# Fitting a nanobody to a rhodanese domain protein

How can a binder cover a greasy patch while satisfying the charges and backbone groups around it? That is the problem posed by this site on a rhodanese domain-containing protein from Entomoplasmataceae. Every structure and binding effect described here is predicted by computation rather than measured.

Target sequence: MNNYEISKNEFYKLVDEGYIVIDVRSIGEDEMTGLSYKDSHNIPYPGVIKNAERLFPNKNEKMIIVCNYGSRSGLTAKTYRQMGYSNVFVLHGGLYGLK

Starting nanobody (VHH): EVQLVESGGGVVQPGGSLRLSCAASGFRSVLYPMHWVRQAPGKGPEWVSSISLVGDIILYADSVKGRFTISRDNSKNTLYLQMNSLRPEDTALYYCARTRKSGAIVYDGLEYIDYSSQGTLVTVSS

This is the structural model for those sequences.
């Protein structure tokens, strides 16, 4: 079974290859935690799932989903793959895993 | 390169309608809240409207509420402004703009704009 959970090193490799980073935390969690990735796009869970096809009409979109520890982002990536988004990964350990 | 190119301006009589379009290229416009801004002759820029990534949050300046409708088509990377019941005071250079920060935060002003189009003139006169 494909493991779409990726390490810190693979995260940076995929970003260099053109993967966009989707931060699914609630608005303001970057300020509250002091934790962010500078080139991320904050699209909160669960709206990121509800609006997937309007956000990403191209099912080949290359995305890495992040949150603090991986819970919301893991669910998002799983659901996206079930919808047919085959180039979606989740960062193991979330944004805390990049420290 | 990031480009925003608008069209649809022109001369219209009071009470008339115009539809502006703004085509985005060089970035993933779906990832950014988008804005319409106008600048009347001899005045500074005035924020008109903002729209979230999928249109679930929309903000309007009080001066245009009920007359203007912002929308977007993410499959075409295009932003729209439908302007109805136009008044002489709507005469301005209209341009579209992108917020520097992508994501779900929608701003109701000019702060954090990093790219804007050159503008299309809308003249409302009899």
């Amino acid at each position: 079974m494909n493991n779409y959970e990726i390490s810190k090193n693979e995260f940076y490799k995929l970003v260099d290859e053109g993967y966009i980073v989707i931060d699914v935390r609630s608005i303001g969690e970057d300020e509250m935690t002091g934790l962010s990735y500078k080139d991320s796009h904050n699209i909160p869970y669960p709206g990121v799932i509800k609006n997937a096809e309007r956000l990403f009409p191209n099912k080949n979109e290359k995305m890495i989903i992040v949150c603090n520890y991986g819970s919301r982002s893991g669910l998002t990536a799983k659901t996206y793959r079930q919808m047919g988004y085959s180039n979606v990964f989740v960062l193991h350990g979330g944004l805390y895993g990049l420290k | 390169e990031v480009q925003l190119v608008e069209s649809g301006g022109g001369v219209v009589q009071p009470g008339g309608s115009l539809r502006l379009s703004c085509a985005a290229s060089g970035f993933r416009s779906v990832l950014y809240p988008m804005h319409w801004v106008r600048q009347a002759p001899g005045k500074g820029p005035e924020w008109v409207s903002s729209i979230s990534l999928v249109g679930d949050i929309i903000l309007y300046a009080d001066s245009v509420k009920g007359r203007f409708t912002i929308s977007r088509d993410n499959s075409k990377n295009t932003l729209y402004l439908q302007m109805n019941s136009l008044r002489p005071e709507d005469t301005a250079l209209y341009y579209c703009a992108r917020t520097r920060k992508s994501g779900a935060i929608v701003y109701d002003g000019l702060e954090y704009i990093d790219y804007s189009s050159q503008g299309t003139l809308v003249t409302v006169s009899s």

Numbering is sequential along each chain, with no antibody scheme. Initially, binder V30, L31, L53 and V54 cover a patch around target I43, L55 and F56, while binder R28 pairs with target E61. Binder S102, A104 and I105 meet target H41, N42 and I27, respectively, and binder N74 hydrogen-bonds to the backbone of target R54. Each mutant is compared with its parent, the best design so far.

## The hydrophobic patch and its charged rim

Q: Which way does predicted binding move with R28N, A104G and I105G?

A: Downward: it deteriorates, and the mutant cannot be placed reliably. Asparagine lacks the charge that paired with target E61, while the glycines remove packing against target I27 and may loosen the loop bonded to target N42.

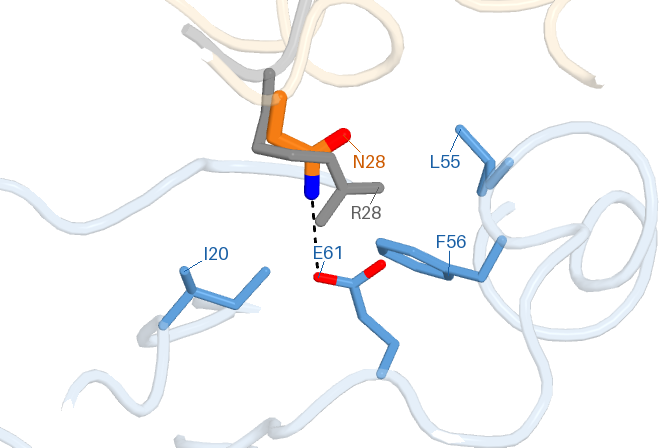
R28N near target I20 and E61, with the old side chain gray, the new one orange and target residues blue. Dashes in these pictures mark polar contacts in a single prediction; the text goes by what most predictions agree on, which may be fewer bonds.

Q: Do R28D and V54Y reduce predicted affinity?

A: Yes, it seems to fall sharply. No dependable pose emerges, but aspartate may repel target E61, and tyrosine may crowd the spot where valine met target N51, R54 and L55.

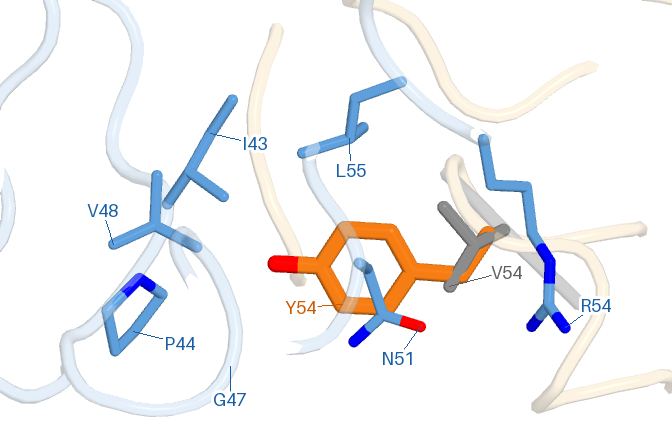
V54Y beside target N51, R54 and L55.

Q: Is the R28K, L31H, A104W mutant a gain or a loss?

A: Seemingly a large loss in modelled binding, with the pose unresolved. Lysine keeps the charge, but histidine brings polarity where leucine lay against target H41 and F56, and tryptophan may obstruct the backbone bond to target N42.

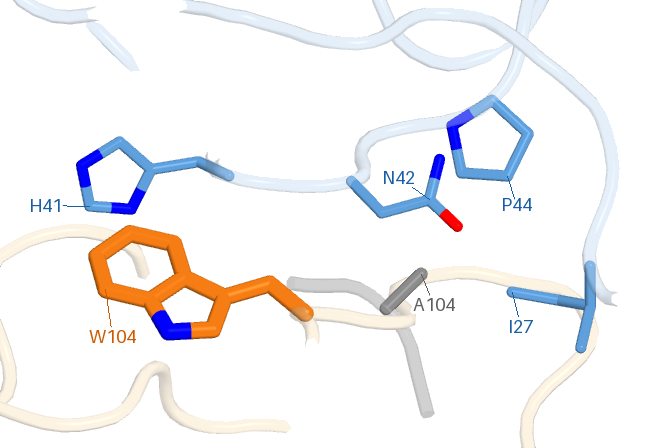
A104W with target I27, H41, N42 and P44.

Q: Suppose L53T and A104M are present. Is this a poorer binder?

A: Yes, a far poorer one is predicted. Its placement is uncertain, though threonine probably covers target I43 and L55 less well than leucine, and methionine adds bulk beside target N42.

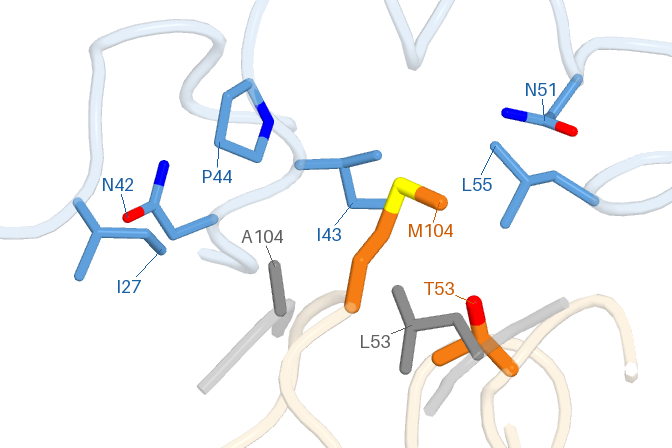
L53T and A104M with target N42, I43 and L55.

Q: In which direction do Y32S and V54Y shift binding?

A: Steeply downward in the prediction, leaving no trustworthy pose. Binder Y32 only grazes target H41 in the parent, whereas V54 sits against a target helix. Crowding there is plausible, although losing Y32 could also reshape its own loop.

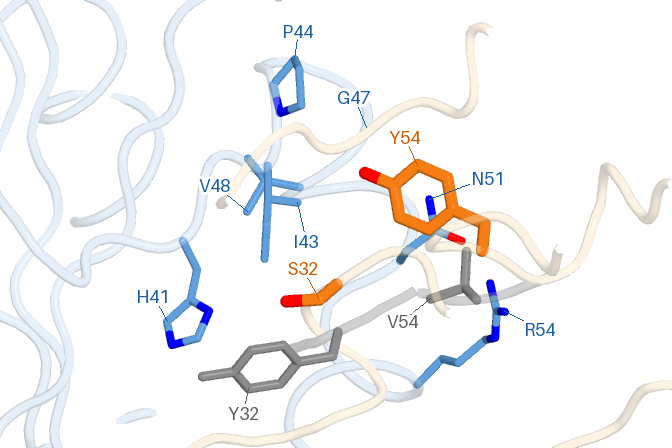
Y32S and V54Y with target H41, N51 and R54.

Q: Do L53M, V54I and S102D lower computed affinity?

A: Yes, apparently by a lot, and the new contacts are unknown. The first two substitutions stay hydrophobic but change shape against target L55. Aspartate puts a charge where serine both touched and hydrogen-bonded to target H41.

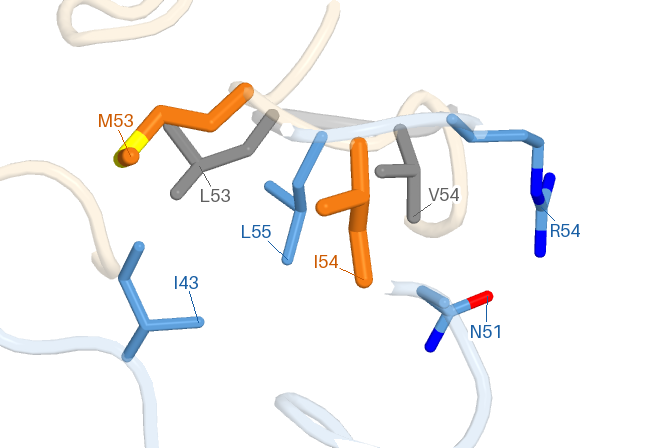
L53M and V54I with target I43, N51, R54 and L55.

Q: Would you call R28K, V30T and G103L a gain or a loss?

A: A heavy predicted loss, without a settled pose. Threonine adds a hydroxyl where valine touched target L55. Glycine barely brushed target H41 and N42, but leucine may restrict the loop's shape.

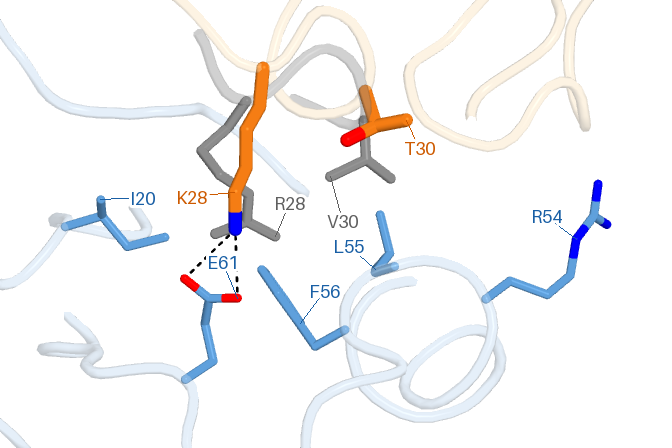
R28K and V30T near target I20, L55 and E61.

Q: With R28L, V54T and G103S, would the nanobody bind more poorly?

A: Yes, much more poorly in the model, which finds no convincing placement. Leucine cannot form the salt bridge to target E61, and threonine makes the helix contact more polar. The effect of serine near target H41 and N42 cannot be separated from these.

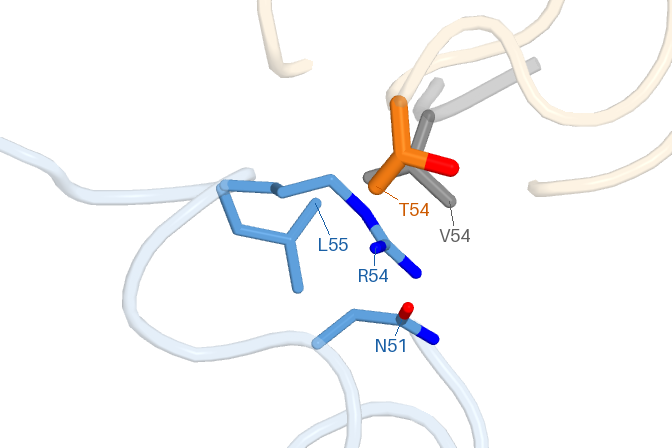
V54T beside target N51, R54 and L55.

Q: Where do V30P and V54E take predicted binding?

A: Far downward. Both valines rested on target L55. With no reliable pose, the likely explanations are that proline distorts its loop and that glutamate is costly to bury, even near the positive target R54.

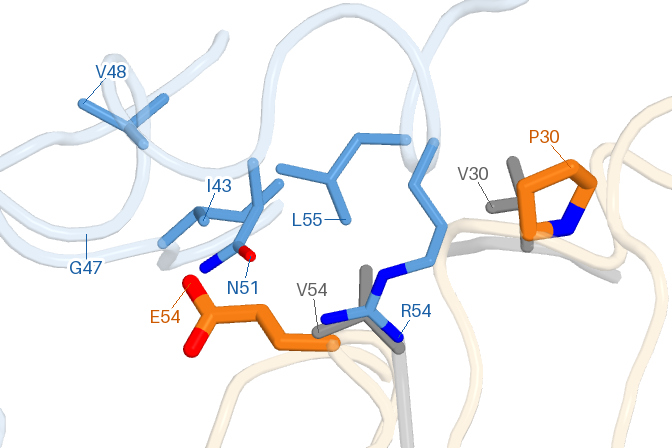
V30P and V54E with target N51, R54 and L55.

Q: Do R28F and L31H weaken modelled affinity?

A: Yes, it seems to drop greatly, and the binding geometry is uncertain. Phenylalanine gives up the charge pairing with target E61, while histidine probably suits target F56 less well than leucine does.

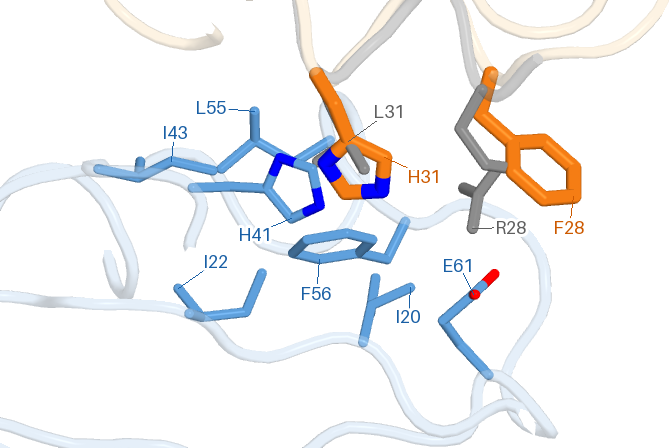
R28F and L31H, laid onto the parent's pose, near target H41, F56 and E61.

Q: Do V30I, L31I and G103I amount to a gain or a loss?

A: Seemingly a large loss of predicted binding, with no clear pose. The residues facing target L55, H41 and F56 remain greasy, so shape may matter. Alternatively, a branched side chain may strain the loop where glycine skirted target H41 and N42.

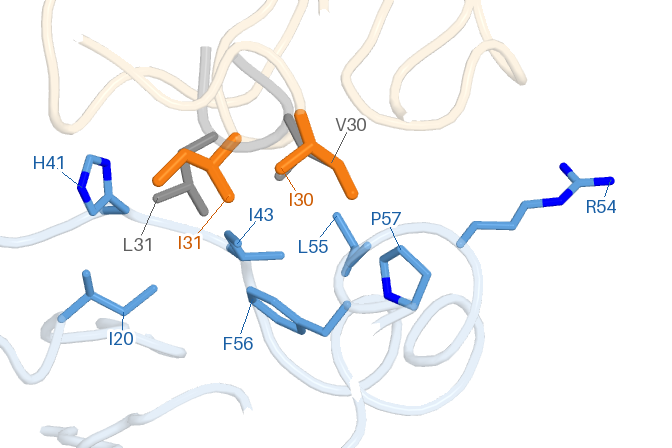
V30I and L31I with target H41, L55 and F56.

Q: Suppose the binder carries R28K, S29F and I105G. Does it become poorer?

A: No, it is predicted to be better, and it becomes the parent. K28 keeps the salt bridge to target E61 and also lies against target I20. Position 29 has no steady target contact before or after, and G105 only grazes target I27, where isoleucine packed. The lysine's added contact may help, but R28K and I105G each appear in losing mutants too, so the credit belongs to the combination.

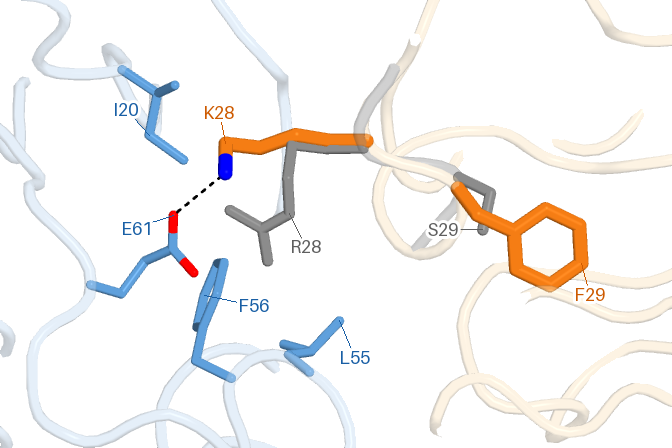
R28K and S29F with target I20, L55, F56 and E61.

## The target helix and the backbone pairing

Q: How does computed binding change with V30W and V54E?

A: It deteriorates severely, and no firm pose is found. Two compact contacts with target L55 give way to a bulky ring and a charge, either of which could disrupt the fit.

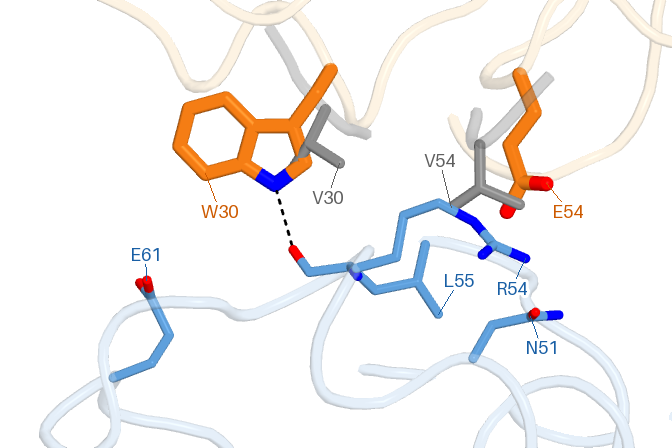
V30W and V54E near target N51, R54 and L55.

Q: Do I57T and A104S reduce predicted affinity?

A: No, it seems steady, so the parent stays. Binder position 57 makes no lasting target contact in either form. Serine retains alanine's bond to target N42, which uses only backbone atoms.

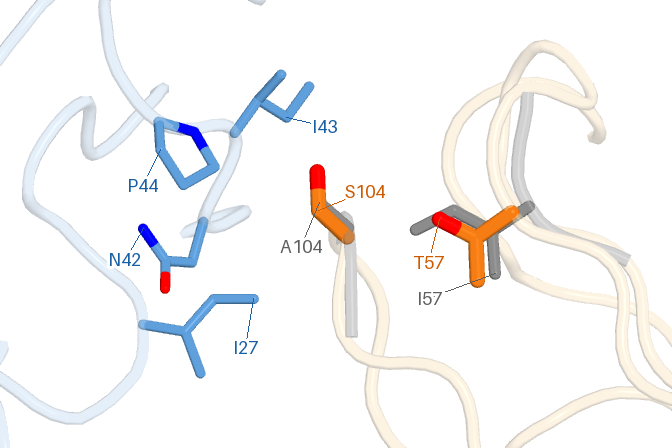
I57T and A104S with target I27, N42, I43 and P44.

Q: Is combining L31E, L53F and V54L a gain or a loss?

A: A major loss, by prediction, with the new contacts unresolved. Glutamate brings charge to the position that met target H41 and F56, while the two larger side chains may overfill the space around target I43 and L55.

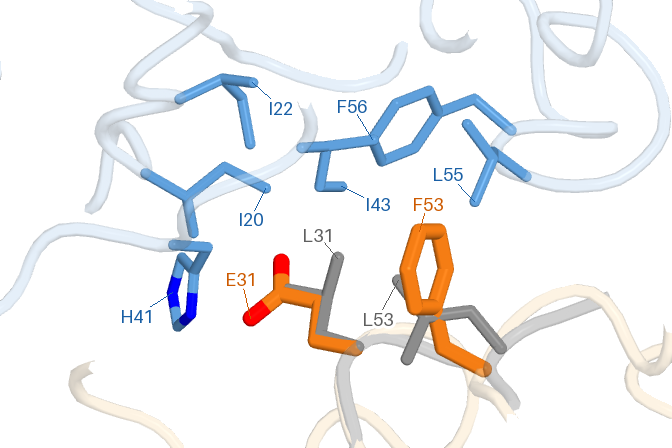
L31E and L53F, laid onto the parent's pose, near target H41, I43, L55 and F56.

Q: Would V54H, S102N and A104N make a poorer binder?

A: Yes, a much poorer one is expected. Small residues against the target helix, H41 and N42 all become larger polar ones. Crowding is plausible, but there is no credible pose to confirm it.

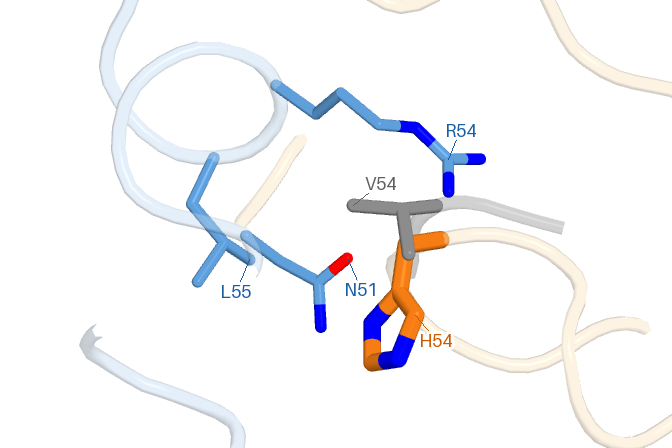
V54H beside target N51, R54 and L55.

## The long binder loop and the periphery

Q: Which way do A104S and D108T move predicted binding?

A: Upward: it improves, and both substitutions enter the parent. S104 keeps the backbone bond to target N42, and neither D108 nor T108 steadily touches the target, so contacts do not explain the gain. The earlier neutral result for A104S with I57T points toward D108T without isolating it.

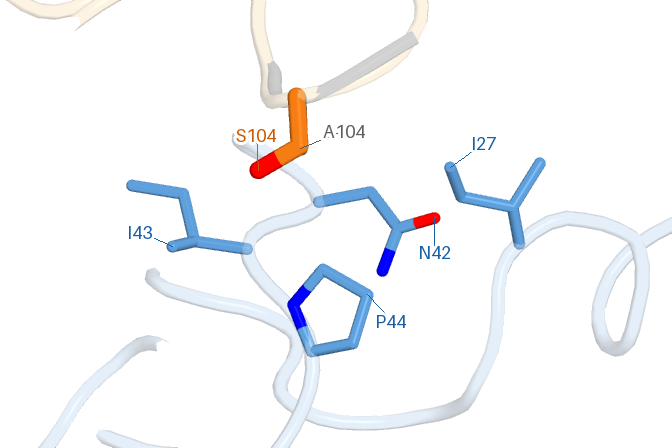
A104S with target I27, N42, I43 and P44.

Q: Do S102T and S104G lower modelled affinity?

A: Yes, it seems to plunge. T102 loses the hydrogen bond and packing with target H41 and merely brushes target S40. G104 remains faintly in touch with target N42 but loses the backbone bond. Binder Y32 now leans on target H41, apparently without compensating.

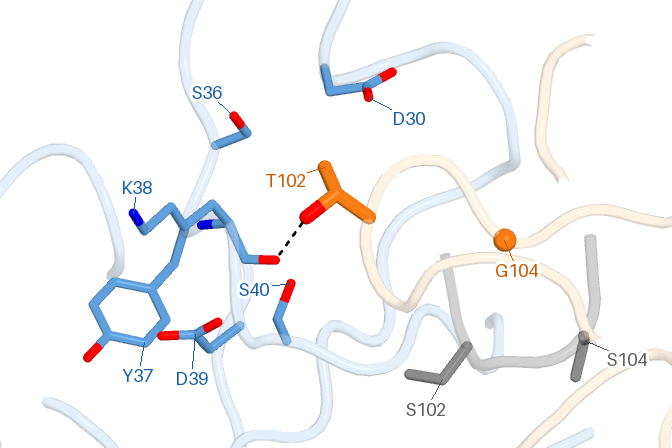
S102T and S104G, with the parent laid onto the new pose, near target D30, D39 and S40.

Q: Are I57T and G109S a gain or a loss, in your view?

A: Seemingly a gain in predicted binding, and both are kept. Neither position holds a steady target contact before or after, leaving the result unexplained. An indirect effect on loop shape is possible.

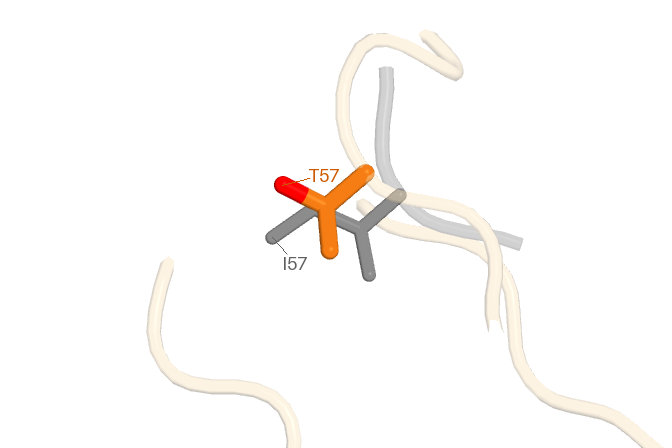
I57T, with no target residue close enough to be drawn.

## What the target wants from a binder

The best design overall: EVQLVESGGGVVQPGGSLRLSCAASGFKFVLYPMHWVRQAPGKGPEWVSSISLVGDTILYADSVKGRFTISRDNSKNTLYLQMNSLRPEDTALYYCARTRKSGSGVYTSLEYIDYSSQGTLVTVSS

It carries R28K, S29F, I57T, A104S, I105G, D108T and G109S. It is predicted to bind far better than the starting nanobody, with moderate confidence in the modelled interface.

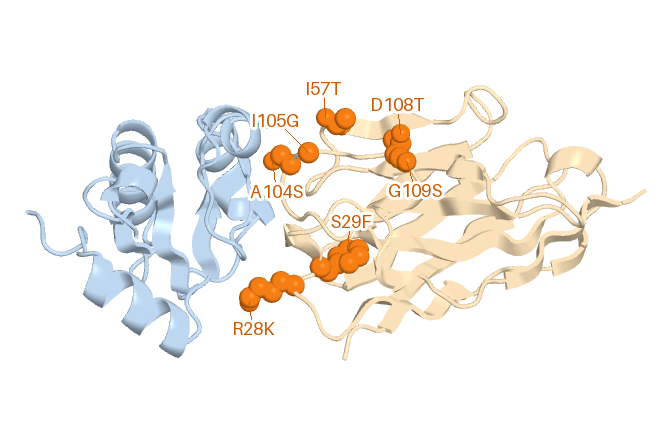
The whole final complex, with the target pale blue, the binder pale orange and side chains that differ from the start as orange spheres.

The predictions favor keeping the binder's aliphatic core: V30 on target L55, L31 on target H41 and F56, L53 on target I43 and L55, and V54 on target N51, R54 and L55. V54 also makes a backbone hydrogen bond to target R54. At the rim they favor positive side chains, with binder K28 and K101 pairing with target E61 and D30. In the long loop they favor small residues: S102 bonds to target H41, and serine or alanine at 104 pairs with the backbone of target N42.

They argue against removing the positive charge at binder position 28, replacing S102 or G103, or bringing bulk, polarity or different branching into the core. Those substitutions always come in combination, so their individual costs are inferred. Every predicted gain preserves the core and includes a substitution at a position with no steady target contact.